Biochemist: The target is an OmpA family protein from Cupriavidus: MACKPGEQFNARFSTEADQLAGAEAGRLGAWVAELQRSYPKRDLFILVSYVKERGASEAIAERRADWIKDFLVSMGEEPKTIVYGGATVRLNPTGRDYSGATDSSVAIEFGPGCPNRCCGALRE

The starting design is an 89-residue minibinder: LSERLVRRMVKRTKKSFKELKERWKNRGKEGSLASNNMLLYLKRAIQVLKNVKASAKLTPKVIRETDDLIAALKKEKAIVEKAMAEENQ

This is the structural model for those sequences.
Amino acid sequence: MACKPGEQFNARFSTEADQLAGAEAGRLGAWVAELQRSYPKRDLFILVSYVKERGASEAIAERRADWIKDFLVSMGEEPKTIVYGGATVRLNPTGRDYSGATDSSVAIEFGPGCPNRCCGALRE
Amino acid sequence: LSERLVRRMVKRTKKSFKELKERWKNRGKEGSLASNNMLLYLKRAIQVLKNVKASAKLTPKVIRETDDLIAALKKEKAIVEKAMAEENQ
């Protein structure tokens, strides 16, 4: 079975919120817990905040990413694995690549570490 | 998007890129998965920078700084892709 490049989650904040509502925080926590069960080592989390093109939300975008980083650390993830990819407008407003992402989301992309079944295949 | 945000993002991306480049160089025998993760980062960083460049009004200096970073990321992406191809033989 071929190795996938990663897994993705879109954390949706309420408009003007810099913390996730309890249900969404629960959903994120469940996703992270499943990664922890599935991958003994977790190598990389990339965080990208969304902003409106002309919105006043740029400062809150960084606070949202910081909140997500702190949440991951609170669940046991190493700070050095968590990388902020910046703030941007949505790359595809129709949502085909990021279904469910909003202008108040933080996208999280996950890259697993070794060991997992993919690590041995390339050593032959 | 404000030029101030773009400049801050470029600065932070340069720092992250430097750190991840060093981690990737020191990846050892676990190379294929570390290379996949590095590609994940490089693809995302390039896409984000291209999008903000297209979406923001930037001075020529900031455009040049952004383009220089995109070029550096693309160069590293090619290096990682070549290393992965050699590892998959």
């Amino acid at each position: 079975m071929a190795c996938k490049p990663g897994e993705q989650f879109n954390a949706r904040f309420s408009t003007e919120a810099d913390q996730l509502a309890g249900a969404e925080a629960g959903r994120l926590g469940a996703w992270v817990a499943e990664l922890q069960r599935s991958y003994p080592k977790r190598d990389l989390f990339i965080l990208v905040s969304y902003v409106k093109e002309r919105g006043a939300s740029e400062a809150i975008a960084e606070r949202r990413a910081d909140w997500i980083k702190d949440f991951l650390v609170s669940m046991g993830e190493e700070p050095k694995t968590i990388v902020y990819g910046g703030a941007t407008v949505r790359l595809n407003p129709t949502g085909r690549d990021y279904s469910g992402a909003t202008d108040s989301s933080v996208a999280i992309e996950f890259g697993p570490g070794c060991p997992n079944r993919c690590c041995g295949a390339l050593r032959e | 998007l404000s030029e101030r945000l773009v400049r801050r993002m470029v600065k932070r991306t340069k720092k992250s890129f430097k750190e991840l480049k060093e981690r990737w160089k020191n990846r050892g025998k676990e190379g294929s998965l570390a290379s996949n993760n590095m590609l994940l980062y490089l693809k995302r960083a390039i896409q984000v920078l291209k999008n903000v460049k297209a979406s923001a009004k930037l001075t020529p200096k900031v455009i040049r700084e952004t383009d220089d970073l995109i070029a550096a990321l693309k160069k590293e992406k090619a290096i990682v892709e070549k290393a992965m191809a050699e590892e998959n033989q």

Where do they meet?

Structural biologist: Binder helix 1 runs past the target's acidic E58 and E62 and along V83 to A87. Helix 2 covers target I46, V48 and T88, and the loop between these helices reaches target C114. All structures and outcomes here are computed, and none has been checked by experiment.

Biochemist: What does K29→S do in that binder loop?

Structural biologist: Predicted binding is essentially unchanged, so the starting design remains our template. Neither side chain keeps a steady contact, although binder R23 and N37 lose a salt bridge and a hydrogen bond, respectively, to target D43.

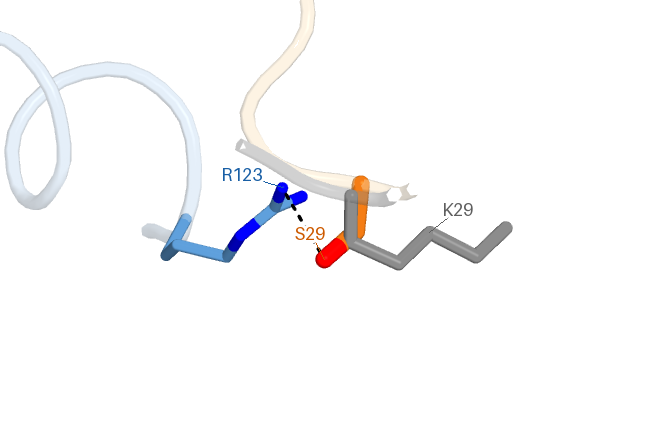
K29→S near target R123, with the old side chain gray, the new one orange and the target blue. These views use one predicted model apiece and draw its polar contacts as dashes; the text goes by what most predictions agree on, which may be fewer bonds.

Biochemist: And R23→H, in helix 1?

Structural biologist: That is expected to reduce affinity sharply. Arginine makes a salt bridge with target D43 and a hydrogen bond to its backbone. Histidine, shorter and mostly neutral, probably cannot span the gap, and the variant has no reliable placement.

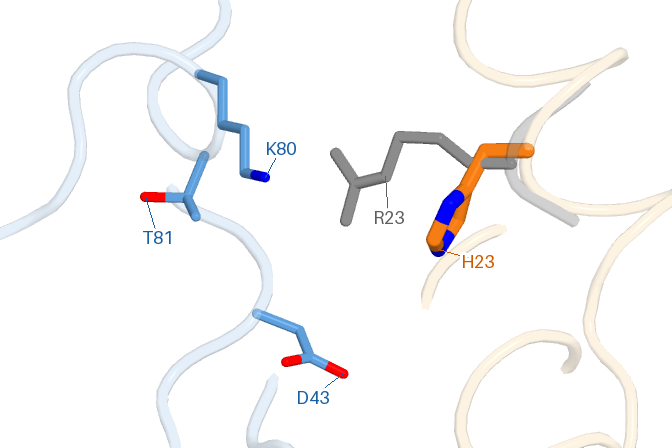
R23→H beside target D43, K80 and T81.

Biochemist: What about M9→L, earlier in that helix?

Structural biologist: The modelled interface deteriorates badly. Methionine lies against target G86 and A87, where the surface is largely backbone. Leucine's bulky, nonpolar fork may fit poorly there, but its position is too uncertain to tell.

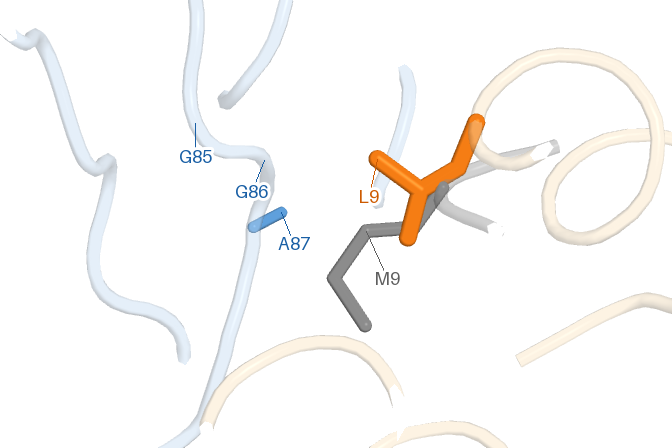
M9→L with target G85, G86 and A87.

Biochemist: How does R23→F fare?

Structural biologist: It is predicted to destabilize the complex severely, leaving no dependable binding mode. A phenyl ring has neither the charge nor the hydrogen-bond donors that arginine offers target D43.

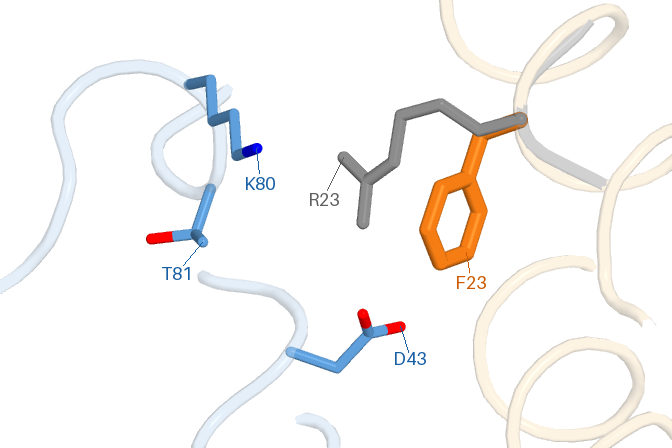
R23→F laid onto the template's pose, near target D43, K80 and T81.

Biochemist: And R8→L, also in helix 1?

Structural biologist: Predicted binding diminishes greatly. Arginine rests against target E62 and pairs with its charge. Leucine cannot form that salt bridge, which may explain why no convincing complex emerges.

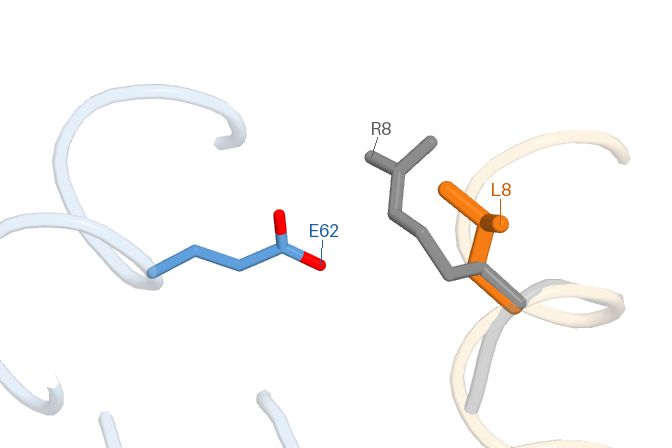
R8→L superimposed on the template's pose beside target E62.

Biochemist: What happens with S16→I, midway along that helix?

Structural biologist: Expected affinity drops steeply. Serine only grazes target V83 and Y84. A larger, branched side chain might crowd them, though there is no trustworthy arrangement of the variant to confirm it.

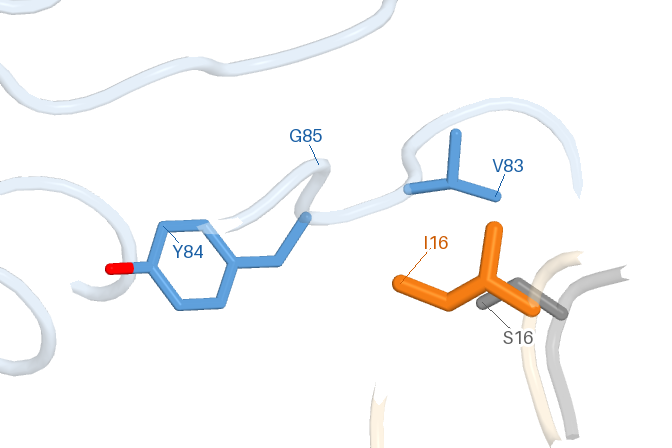
S16→I facing target V83, Y84 and G85.

Biochemist: Back in the loop, what about E30→L?

Structural biologist: The predicted complex is strongly destabilized, and its geometry becomes uncertain. Glutamate leans on target C114, a contact that alone doesn't explain the loss. Perhaps this loop position needs a polar residue.

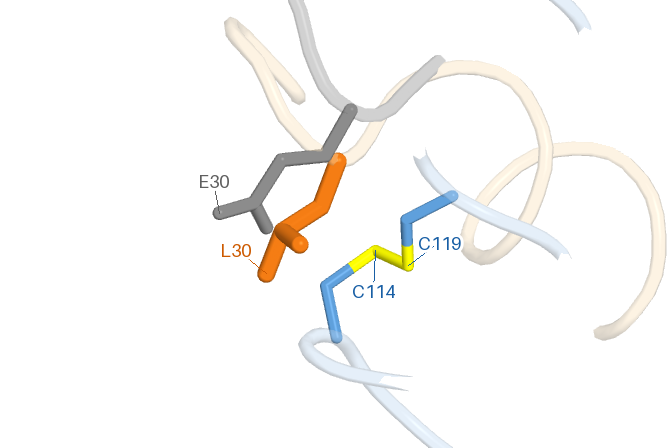
E30→L laid onto the template's pose, near target C114 and C119.

Biochemist: And N51→L, in helix 2?

Structural biologist: This change is predicted to diminish binding drastically. Asparagine hydrogen-bonds to target T88 and the backbone of V89 while touching L91. Leucine's side chain can make neither bond, plausibly why the binder finds no clear seat.

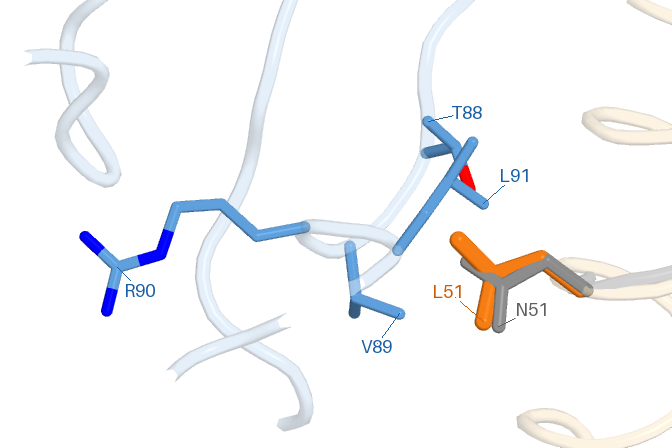
N51→L overlaid on the template's pose, with target T88, V89 and L91.

Biochemist: What does E30→N do?

Structural biologist: The modelled interface holds level, and the template stays. Asparagine touches target C114 as glutamate does. Together with the leucine variant, this suggests that polarity matters here more than negative charge.

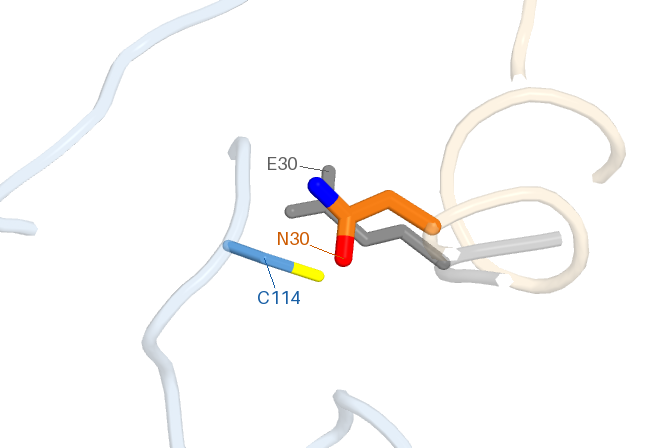
E30→N next to target C114.

Biochemist: And R23→E?

Structural biologist: A large reduction in affinity is expected, with no reliable docking. The change puts a negative charge where arginine pairs with target D43, so repulsion is likely. All three replacements also lack arginine's long reach to the target backbone as a hydrogen-bond donor.

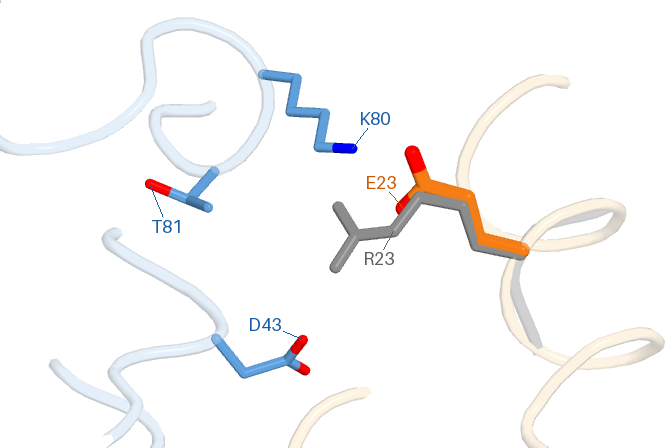
R23→E placed on the template's pose, near target D43, K80 and T81.

Biochemist: What about S55→R, in helix 2?

Structural biologist: It is expected to enhance affinity, and this variant becomes the template. Serine hardly reaches target E53 and V89. Arginine forms a salt bridge with the first and lies against the second, apparently using both its charge and its length. Binder S2 gives up a backbone hydrogen bond to target E58.

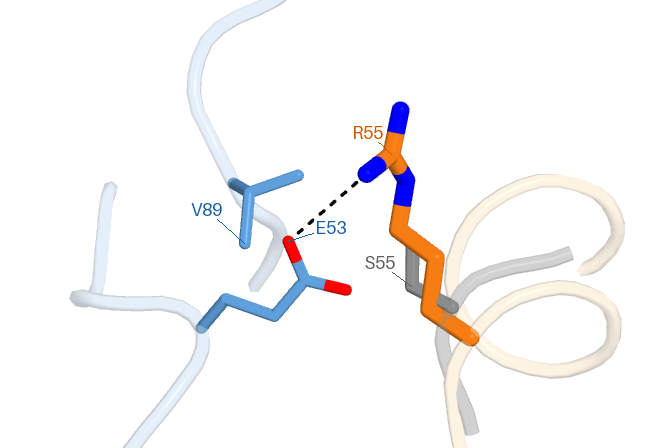
S55→R with target E53 and V89.

Biochemist: How does Y41→W, in the same helix, compare with that template?

Structural biologist: Predicted stability is about equal, so tyrosine stays. Either ring covers the hydrophobic target residues I46 and V83. Elsewhere, gains such as binder N36 meeting target C118 may offset binder L33 leaving target G113 and C114.

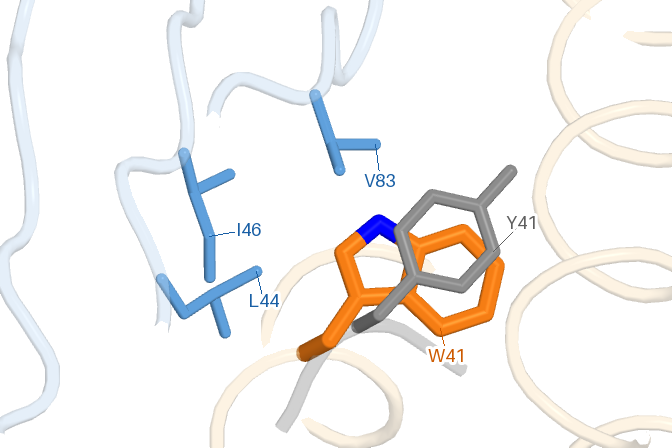
Y41→W among target L44, I46 and V83.

Biochemist: And R12→M, in helix 1?

Structural biologist: Expected affinity hardly moves, and the change is not kept. In the template, arginine forms salt bridges with target E62 and D66 and rests on Y84, whereas methionine merely brushes E62 and Y84. The contacts don't explain why losing so much costs so little.

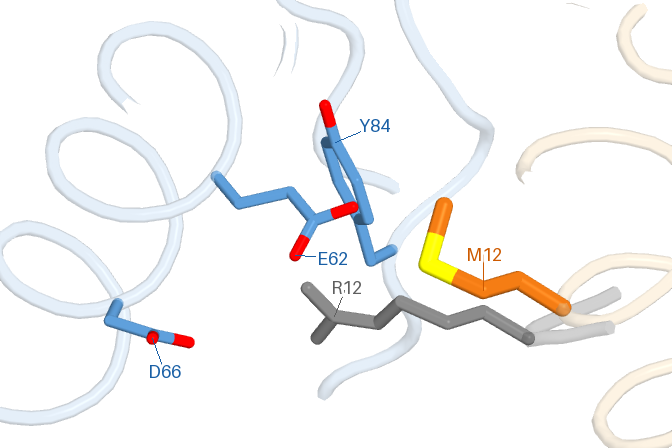
R12→M near target E62, D66 and Y84.

Biochemist: What does L20→F do, further along?

Structural biologist: It is predicted to stabilize the complex and joins R55 in the template. Leucine touches target V83, while phenylalanine also reaches L44, probably filling that hydrophobic patch better. The binder shifts as well: its R23 loses the salt bridge with target D43 and gains a hydrogen bond to the backbone of K80, and its R44 meets target I46. Binder R12 loses its bridge to target D66.

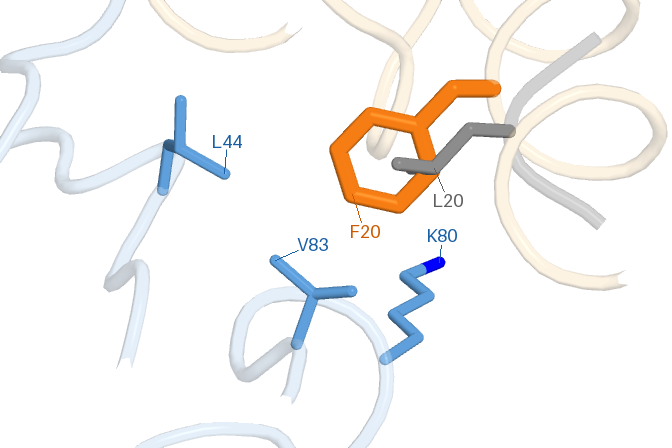
L20→F with target L44, K80 and V83.

Biochemist: And M9→N?

Structural biologist: The modelled interface improves, making this the new template. Asparagine keeps methionine's contact with target G86 and hydrogen-bonds to the backbone of A87. Exposed backbone seems to reward a polar partner, which leucine cannot supply. Nearby, binder R4 gains a salt bridge with target E58 and binder L1 settles against E53, which may contribute.

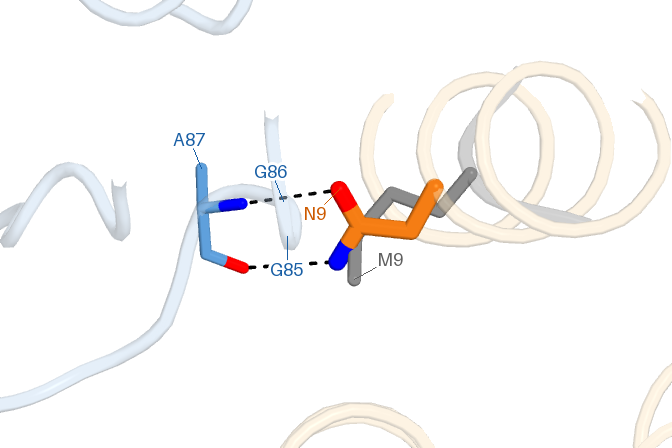
M9→N alongside target G85, G86 and A87.

Biochemist: What about R4→K, near the start of helix 1?

Structural biologist: No real difference in binding is predicted, so arginine remains. Lysine preserves both the packing and the salt bridge with target E58, suggesting that either long, positive side chain serves.

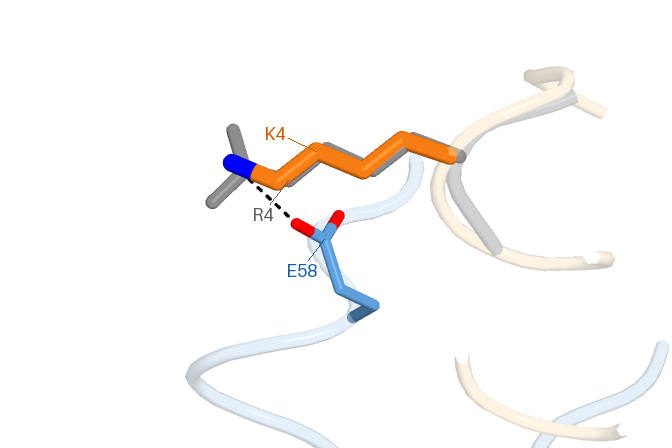
R4→K beside target E58.

Biochemist: And V48→I, in the binder's helix 2?

Structural biologist: The modelled interface is comparable, and valine stays. Both side chains sit against the target's own V48 and T88, and isoleucine adds G85. Binder Q47 and N51 lose contact with target L91, however, possibly cancelling any benefit.

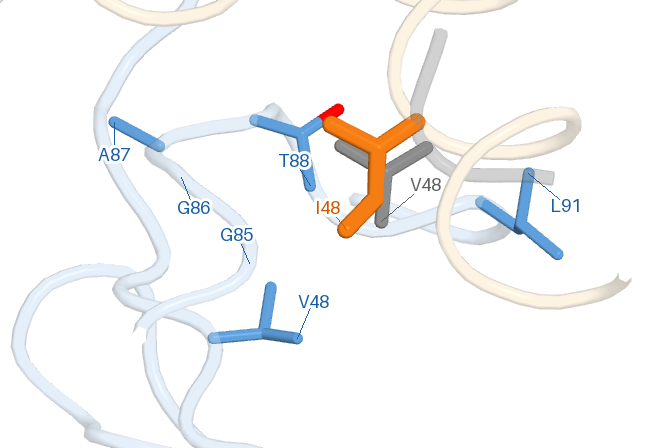
Binder V48→I among target V48, G85, T88 and L91.

Biochemist: How does R8→K fare?

Structural biologist: Affinity is expected to stay much the same, so the template is unchanged. Lysine retains the salt bridge with target E62 and also touches E58. Set against leucine, that points to positive charge as the useful feature.

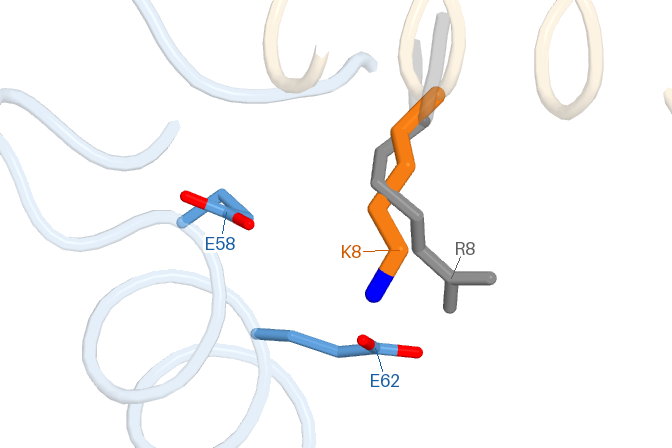
R8→K with target E58 and E62.

Biochemist: And M84→S, in helix 3?

Structural biologist: It is predicted to be neutral and is not carried forward. Neither residue engages the target consistently, and added packing between binder R55 and target E53 brings no evident benefit.

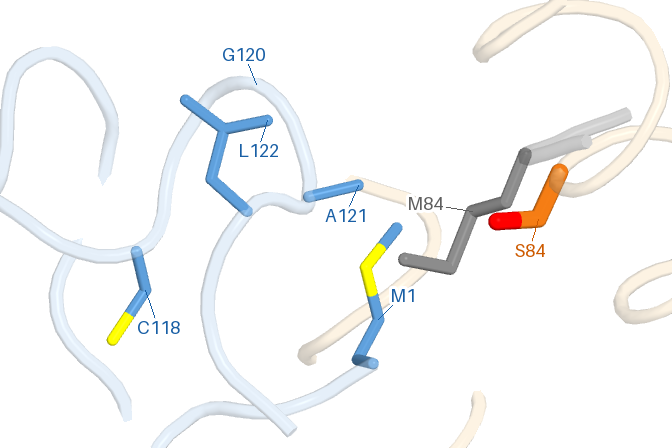
M84→S with target M1, C118 and L122.

Biochemist: Which design comes out best overall?

Structural biologist: The one carrying S55→R, L20→F and M9→N. Its interface is confidently modelled, and it is predicted to bind far better than the start: LSERLVRRNVKRTKKSFKEFKERWKNRGKEGSLASNNMLLYLKRAIQVLKNVKARAKLTPKVIRETDDLIAALKKEKAIVEKAMAEENQ

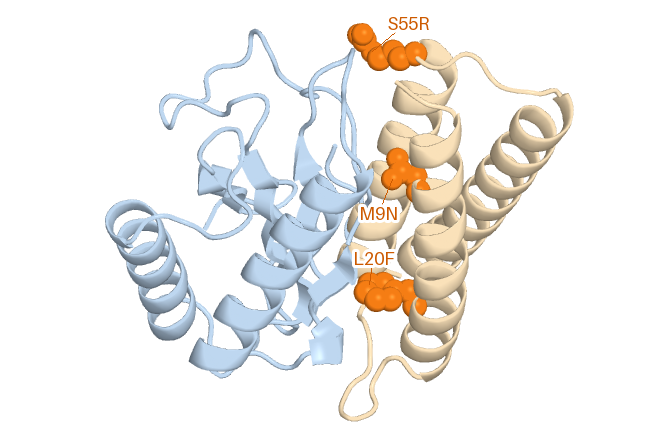
The final complex, with the target pale blue, the binder pale orange and the side chains that differ from the start as orange spheres.

Biochemist: So what does this target want from a binder?

Structural biologist: The predictions favor a hydrophobic center flanked by polar contacts. On the binder, that means aromatic rings at 20 and 41 over the target's patch around V83, and valine or isoleucine at 48. Long, positive side chains at binder positions 4, 8 and 55 suit target E58, E62 and E53, respectively. Asparagine is favored at 9 and 51, bonding to the target's A87 backbone and T88, as is arginine at 23, reaching the backbone of K80. Binder N37, L40 and R44 also line the interface, though no variant tests them.

The predictions argue against leucine at 8, 9, 30 or 51, isoleucine at 16, and histidine, phenylalanine or glutamate at 23. Added hydrophobic bulk appears to help only where there is nonpolar target surface left to cover.